Q: Which surface of the target does the binder cover? The target is an endonuclease domain-containing protein from Saprospiraceae, and the binder is a nanobody, numbered sequentially rather than by an antibody scheme.

Target: MRHDEAIYFARSLRKNMTSSEKIFREKVRNRRLLGLRFLRQYKIAHSEVLGITNYFFADFYCHELKLIVEVDGRIHKNQKEYDLERERILKEMRYHVYRIKNEEVSSSLAISKFINYCEDLKKI

Starting binder: QVQLVESGGGLVQVGGSLRLSCVVSGSISSINTIGWYRQAPGKRREMVADILGDGETYYAGSVKGRFTISRDNAKKTSYLQMNNVKPEDTGVYYCRLEDIRIYWGQGTQVTVSS

Co-folded model of the target and the binder:
């Protein structure tokens, strides 16, 4: 059986960012957002089965906040159960997970909400 | 299985330097984070520095510019170079490995004296 992370893995292999990912990257690159560094296509080992390490792949990751940011289009309904389990595991590993919809990356309101969220995490 | 052994602690004078080492043994993933944390008496254990598998480094504001974290993946070892030490740097320094699980070393005492 292929690993449940195949969709995220395929995204991690592509050389070109989606347009939404490019927009988000421009907002965070070079510590532009709150002085924080965001890494692209971050790989997280989460389990080992029969000597094989299984990974989650994050669109963006801020180590200073333990924050995973998913820049996401609508995914087929069959992925909802996987996404919920993935999010549960990541939260157990003490990661914060924030999802930004593709149509929200250009919204000043949505980006302001994201910035406020990041500011709240910095206080912890 | 996975064990972390710190070394290099001891007595150092204010303004001096000290180099800590952490050797990791056992089976670990190829992408992990190694960090140094410290705890002074009566205080919480706090992050000092982290180094990710790709070499990206992060520092607490109190040590930035004075401490340098590095790693040698071939030796499975992390180093913390502590320069221009201050009395507030006194404490037990722990190596932390963030892999699938979090592992801690037993700690090494650093004491800064005037």
């Amino acid at each position: 059986m292929r690993h449940d992370e195949a969709i995220y893995f395929a995204r991690s292999l592509r050389k070109n960012m989606t347009s939404s990912e490019k927009i988000f990257r421009e907002k965070v690159r070079n510590r532009r957002l709150l002085g924080l560094r965001f890494l692209r296509q971050y790989k997280i080992a989460h389990s080992e089965v029969l000597g094989i390490t299984n990974y989650f792949f994050a669109d963006f990751y801020c180590h200073e906040l333990k924050l995973i940011v998913e820049v996401d289009g609508r995914i087929h309904k069959n992925q909802k159960e996987y996404d919920l389990e993935r999010e549960r595991i990541l939260k157990e590993m003490r990661y914060h997970v924030y999802r930004i919809k593709n149509e929200e990356v250009s919204s000043s309101l949505a980006i302001s909400k994201f910035i406020n969220y990041c500011e709240d995490l910095k206080k912890i | 299985q996975v064990q972390l052994v710190e070394s290099g602690g001891g007595l150092v004078q204010v303004g001096g330097s000290l180099r800590l080492s952490c050797v990791v043994s056992g089976s670990i993933s190829s992408i992990n984070t190694i960090g140094w944390y410290r705890q002074a008496p009566g205080k919480r254990r706090e992050m000092v520095a982290d180094i990710l598998g790709d070499g990206e480094t992060y520092y607490a504001g109190s040590v930035k510019g004075r401490f340098t974290i590095s790693r040698d993946n071939a030796k499975k070892t992390s180093y913390l170079q502590m320069n221009n030490v201050k009395p507030e740097d006194t404490g037990v320094y722990y190596c932390r490995l963030e892999d699938i699980r979090i592992y801690w070393g037993q700690g090494t005492q650093v004491t800064v004296s005037s």

A: It lies mainly across the target's strands, including Tyr42 to Glu48, Thr53, Tyr55 and Lys66, and reaches helical His63 and Glu64 and loop residue Arg37. Every structure and change in binding here is predicted, not measured. Each variant is compared with the template, the best design so far.

Q: In CDR2, binder Glu56 touches target Leu39 and forms a salt bridge with Arg37. Is the E56S version a better binder?

A: Yes, it is predicted to be better, and it becomes the template. Ser56 only grazes those residues, so the contacts don't explain the gain, but the salt bridge appears dispensable.

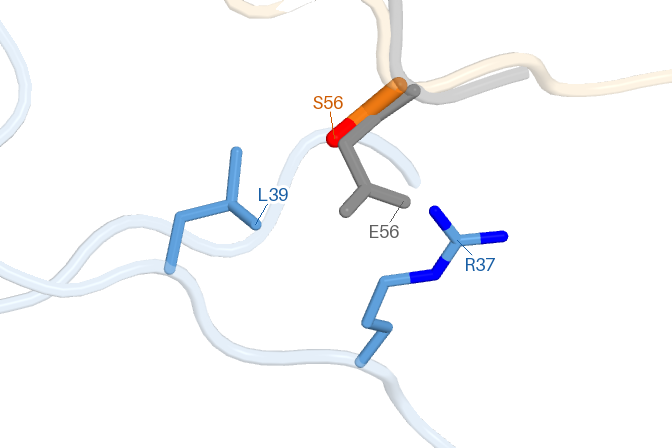
E56S beside target Arg37 and Leu39, with the old side chain gray, the new one orange and target residues blue. These views use one predicted model apiece and draw its polar contacts as dashes; the description keeps to bonds found in a majority of the models.

Q: Binder Ser29 touches target Thr53, Tyr58 rests against Arg37, His63 and Glu64, and Ile100 lies along Ala45 to Glu48. Would S29N+Y58N+I100P improve the binder?

A: Probably not; it looks far worse. No reliable bound arrangement emerges, and with all three CDRs changed, the cause is unclear.

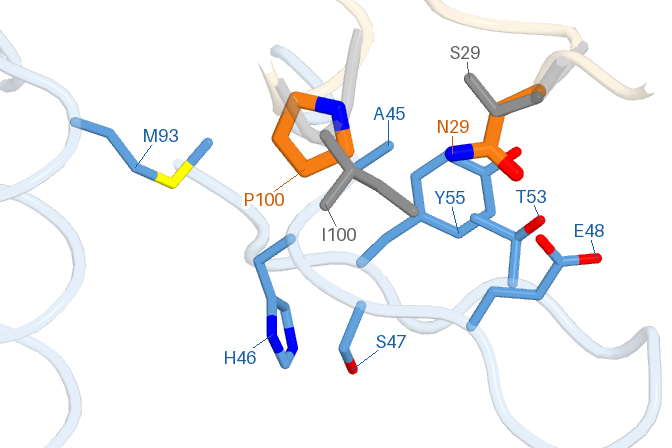
I100P and S29N overlaid on the template's pose, near target Ala45 to Glu48 and Thr53.

Q: Binder Ser30 hydrogen-bonds to target Tyr55, while Glu98 pairs with Lys66 and hydrogen-bonds to Tyr95. If both change along with Tyr58, in S30R+Y58R+E98Y, which way does binding move?

A: Sharply downward, most likely. The binder cannot be placed with confidence. Adding two positive charges and removing a negative one may suit this patch poorly, given target Arg37, Lys43 and Lys66.

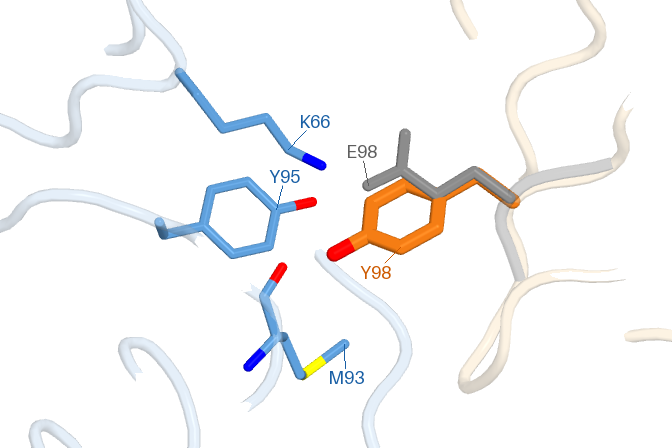
E98Y overlaid on the template's pose, near target Lys66, Met93 and Tyr95.

Q: With Y58W alone, enlarging the ring against target Arg37, His63 and Glu64, does the binder become less sticky?

A: Yes, less sticky in the prediction. Trp58 keeps those neighbours, but binder Glu98 loses its hydrogen bond to target Tyr95. The bulkier ring may shift how the binder sits.

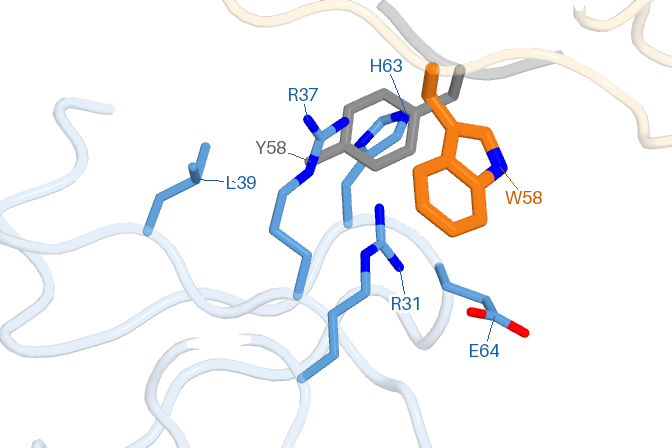
Y58W beside target Arg37, His63 and Glu64.

Q: Binder Leu52, in CDR2, nestles against target Tyr42 and His63. Does L52F leave the target more firmly bound?

A: No, the expected grip is much weaker. There is no dependable pose to inspect, but a rigid ring may not fit where branched leucine does.

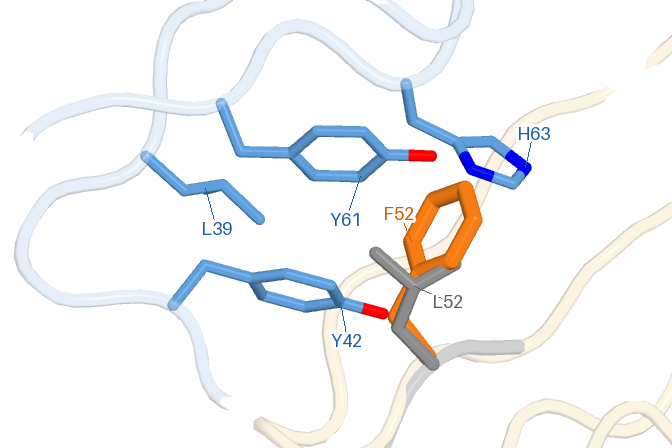
L52F overlaid on the template's pose, near target Tyr42, Tyr61 and His63.

Q: Is L52W, at that same contact with target Tyr42 and His63, better than the template?

A: No, it is predicted to be far poorer, again without a trustworthy pose. Both rings fare badly, which suggests that space here is limited.

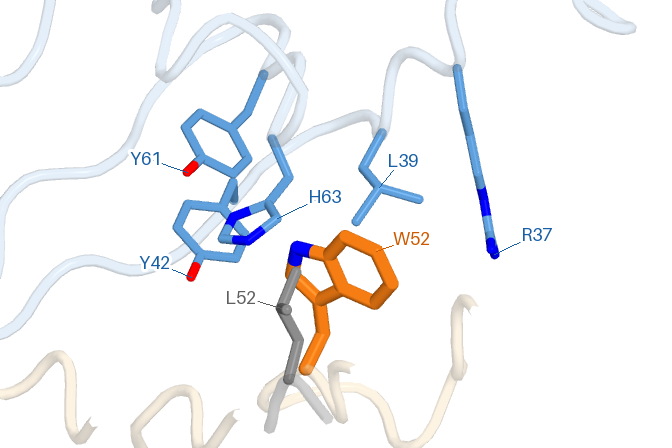
L52W beside target Leu39, Tyr42, Tyr61 and His63.

Q: In CDR3, binder Asp99 grazes target Ala45 and Met93, Ile100 spans Ala45 to Glu48, and Ile102 has no lasting contact. Would D99A+I100V+I102E help?

A: Probably, yes, and all three enter the template. Val100 touches target His46 and Ser47, while Ala99 and Glu102 remain peripheral. In CDR1, Ser29 trades packing for hydrogen bonds to target Glu48 and Thr53, and Ser30 meets Thr53. Binder Ile31 leaves target Tyr55, and Glu98 loses its bond to Tyr95. The loops may settle more favorably together, though no single substitution can take the credit.

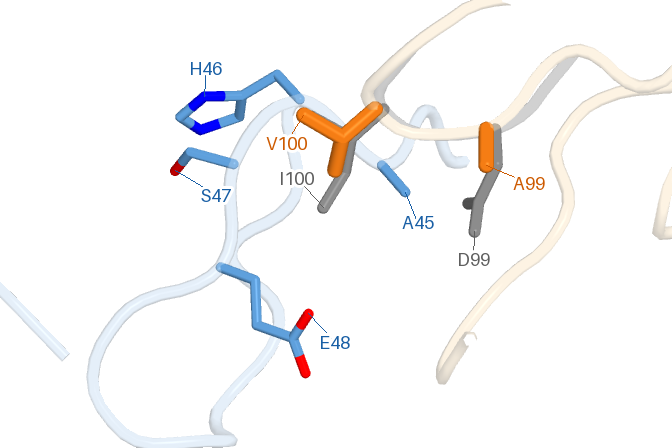
I100V and D99A beside target Ala45 to Glu48.

Q: Binder Ser30 now touches target Thr53 and hydrogen-bonds to Tyr55, while Asp54 skims Leu39 and Tyr42. Where would S30Y+D54E take binding?

A: Upward, most likely, and both are carried forward. Tyr30 lies against target Lys43, Ala45 and Tyr55, and Glu54 reaches Tyr42, although the hydrogen bonds to target Tyr55 and Glu48 go. The broad ring and longer acid plausibly cover more of the strands; their contributions cannot be separated.

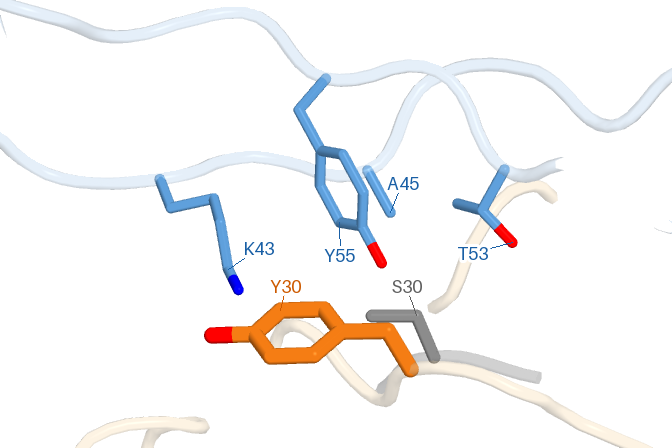
S30Y beside target Lys43, Ala45, Thr53 and Tyr55.

Q: In this template, binder Ser29 hydrogen-bonds to target Thr53, Tyr58 keeps its usual partners, and Val100 touches Ala45 to Ser47. Is S29Y+Y58H+V100P less sticky?

A: Yes, much less sticky as modelled. Tyr29 meets target Glu48 and Gly51 instead, His58 retains only His63, and Pro100 keeps valine's contacts. Binder Glu98 regains its bond to target Tyr95, but Asn32 loses a backbone hydrogen bond to Tyr42. Reduced coverage at binder position 58 may contribute.

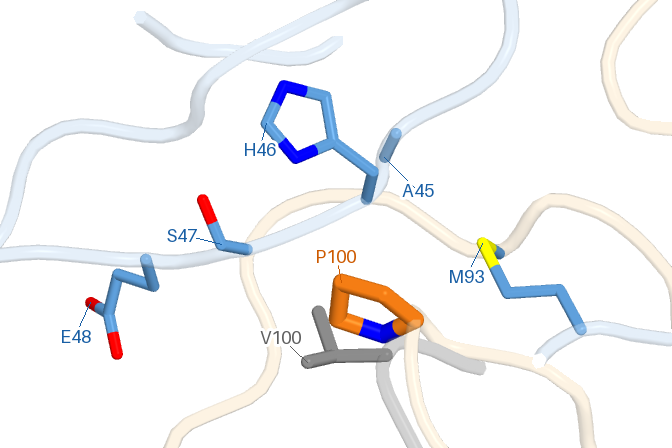
V100P beside target Ala45 to Glu48 and Met93.

Q: Binder Tyr30 covers target Lys43, Ala45 and Tyr55, and Tyr58 covers Arg37, His63 and Glu64. Does Y30V+Y58F hold the target more firmly?

A: No, less firmly, by the prediction. Phe58 preserves the ring's contacts, but Val30 reaches only target Ala45 and Thr53. Binder Asn32 loses its bond to target Tyr42, and Val100 leaves Ala45. That points toward the smaller residue at 30, though Tyr58's hydroxyl could also matter.

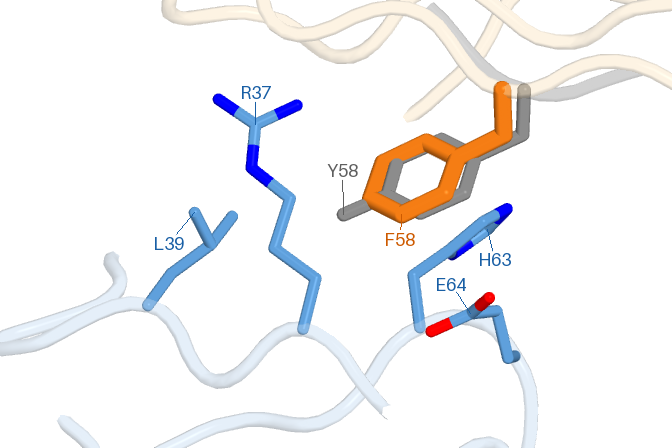
Y58F beside target Arg37, His63 and Glu64.

Q: Y58L+V100L replaces that same Tyr58 ring and the valine on target Ala45 to Ser47. Is this a better binder?

A: No, it is computed to be far poorer. Leu100 adds contact with target Glu48, but Leu58 no longer reaches Arg37. A flat ring may support arginine's flat charged group better than leucine can.

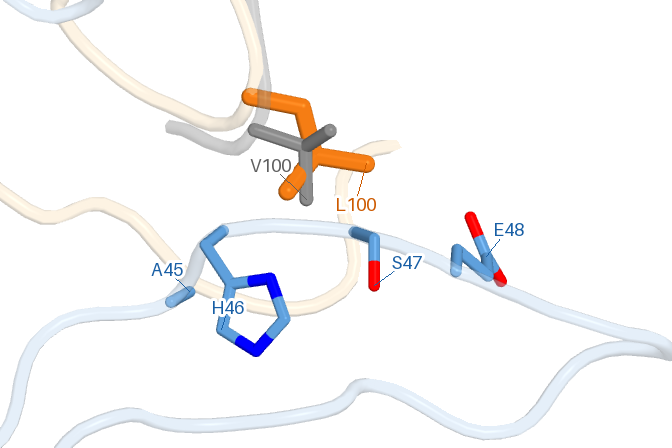
V100L beside target Ala45 to Glu48.

Q: Would Y30F+E54V+Y58L help? It changes both of those binder tyrosines and Glu54, which rests on target Tyr42.

A: Probably not; it looks much worse. Phe30 keeps only target Ala45, Leu58 only His63, and Val54 makes no sustained contact. Binder Val100 also leaves Ala45. Thinner packing across all three loops is the likely reason.

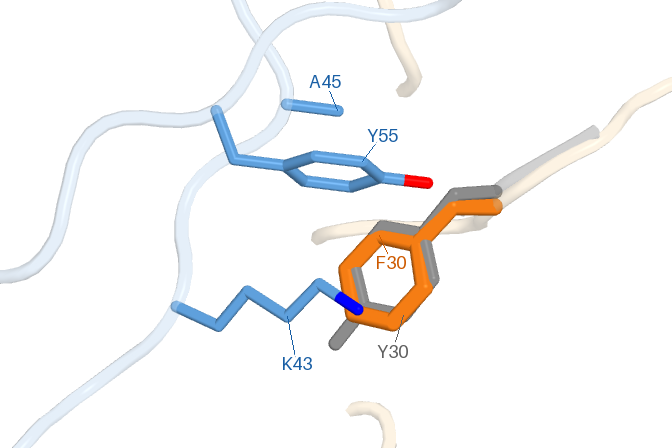
Y30F beside target Lys43, Ala45 and Tyr55.

Q: Suppose the template acquires Y30N+E98M, replacing the ring on target Lys43, Ala45 and Tyr55 and the acid paired with Lys66. How does binding move?

A: Steeply downward, most likely. Asn30 hydrogen-bonds to target Thr53 and Tyr55, Met98 merely brushes Met93, and binder Asn32 loses its bond to Tyr42. The new hydrogen bonds apparently cannot make up for losing both the ring and the salt bridge.

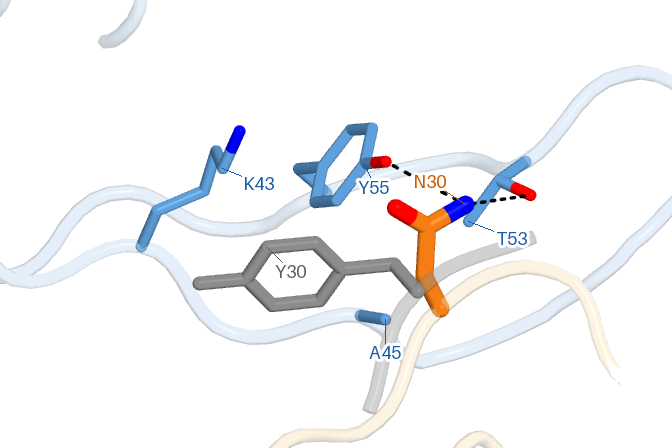
Y30N beside target Lys43, Ala45, Thr53 and Tyr55.

Q: Does Y58Q+V100H make the binder less sticky? It alters the contacts with target Arg37, His63 and Glu64, and with Ala45 to Ser47.

A: Yes, the predicted loss is large. Gln58 retains only target His63, and His100 finds no stable partner. Binder Tyr30 moves from target Lys43 and Tyr55 to His46 and Ser47, bonding to the His46 backbone, and Ser29 loses its bond to Thr53. CDR1 may be sliding into space that CDR3 vacates.

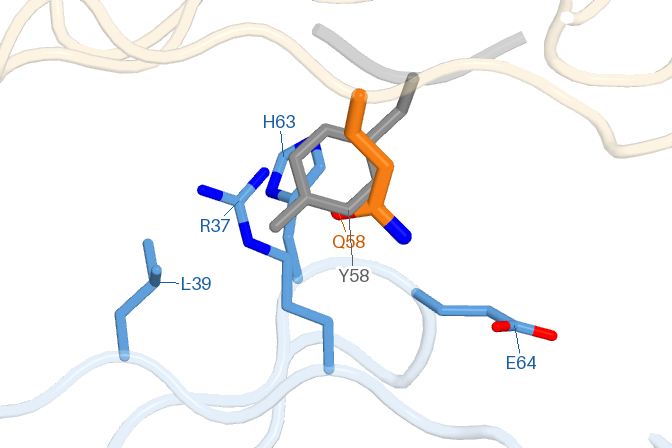
Y58Q beside target Arg37, His63 and Glu64.

Q: Does Y30R alone, replacing the ring on target Lys43, Ala45 and Tyr55, give a firmer hold?

A: No, a weaker one is expected. Arg30 touches target Thr53 and Tyr55 but brings positive charge close to Lys43. Binder Ser29 loses its bond to target Thr53, and Val100 leaves Ala45. Repulsion probably adds to the cost of losing tyrosine's fit.

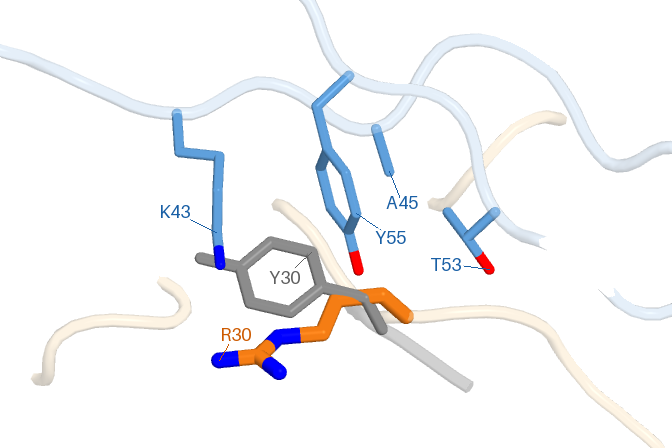
Y30R beside target Lys43, Ala45, Thr53 and Tyr55.

Q: Binder Asp50 hydrogen-bonds to target His63, which Tyr58 also touches, and Ala99 skims Ala45 and Met93. Is D50N+Y58L+A99L better than the template?

A: No, it is predicted to be far poorer, with no convincing bound structure. Disturbing two partners of target His63 at once is a possible cause.

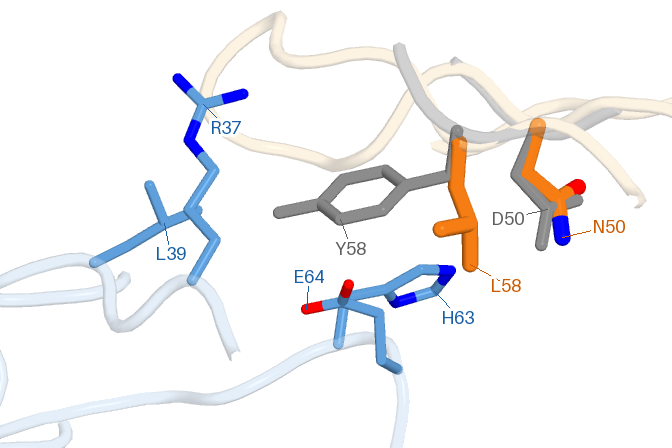
Y58L and D50N overlaid on the template's pose, near target Arg37, His63 and Glu64.

Q: Which design comes out best overall?

A: The one carrying S30Y+D54E+E56S+D99A+I100V+I102E, which is predicted to bind far better than the start, with a confidently modelled interface.

Final binder: QVQLVESGGGLVQVGGSLRLSCVVSGSISYINTIGWYRQAPGKRREMVADILGEGSTYYAGSVKGRFTISRDNAKKTSYLQMNNVKPEDTGVYYCRLEAVREYWGQGTQVTVSS

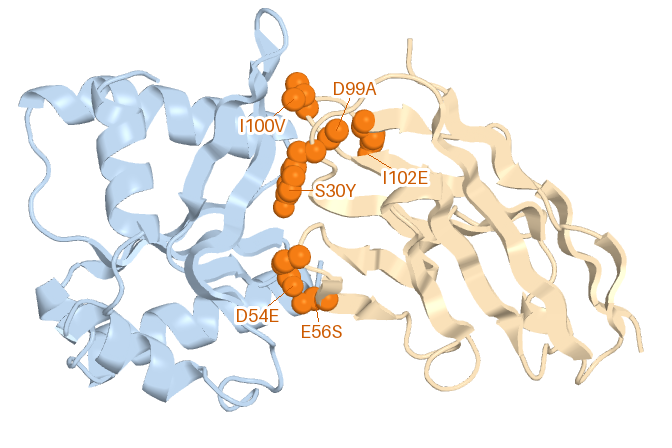
The final complex, with the target pale blue, the binder pale orange and side chains that differ from the start as orange spheres.

Q: What does this target want from a binder?

A: Around target His63, the predictions favor binder Asp50 as a hydrogen-bond partner, a compact aliphatic Leu52, and a Tyr58 ring that also reaches target Arg37 and Glu64. Nearby, small serine is preferred to glutamate at binder position 56.

Along the strands, they favor binder Tyr30 across target Lys43, Ala45 and Tyr55, Glu54 against Tyr42, and a modest hydrophobic Val100 on Ala45 to Ser47. Binder Ser29 hydrogen-bonds to target Thr53, and Asn32 to Tyr42 and the Ala45 backbone. Acidic Glu98 pairs with target Lys66, perhaps offsetting binder Arg96 close by. Several of these preferences rest only on combined substitutions, and Asn32's role rests on the structure alone.

The predictions disfavor large rings at binder position 52, tryptophan at 58 and arginine at 30. Every variant that shrinks Tyr58 or removes Glu98's charge also fares worse, though always alongside other substitutions.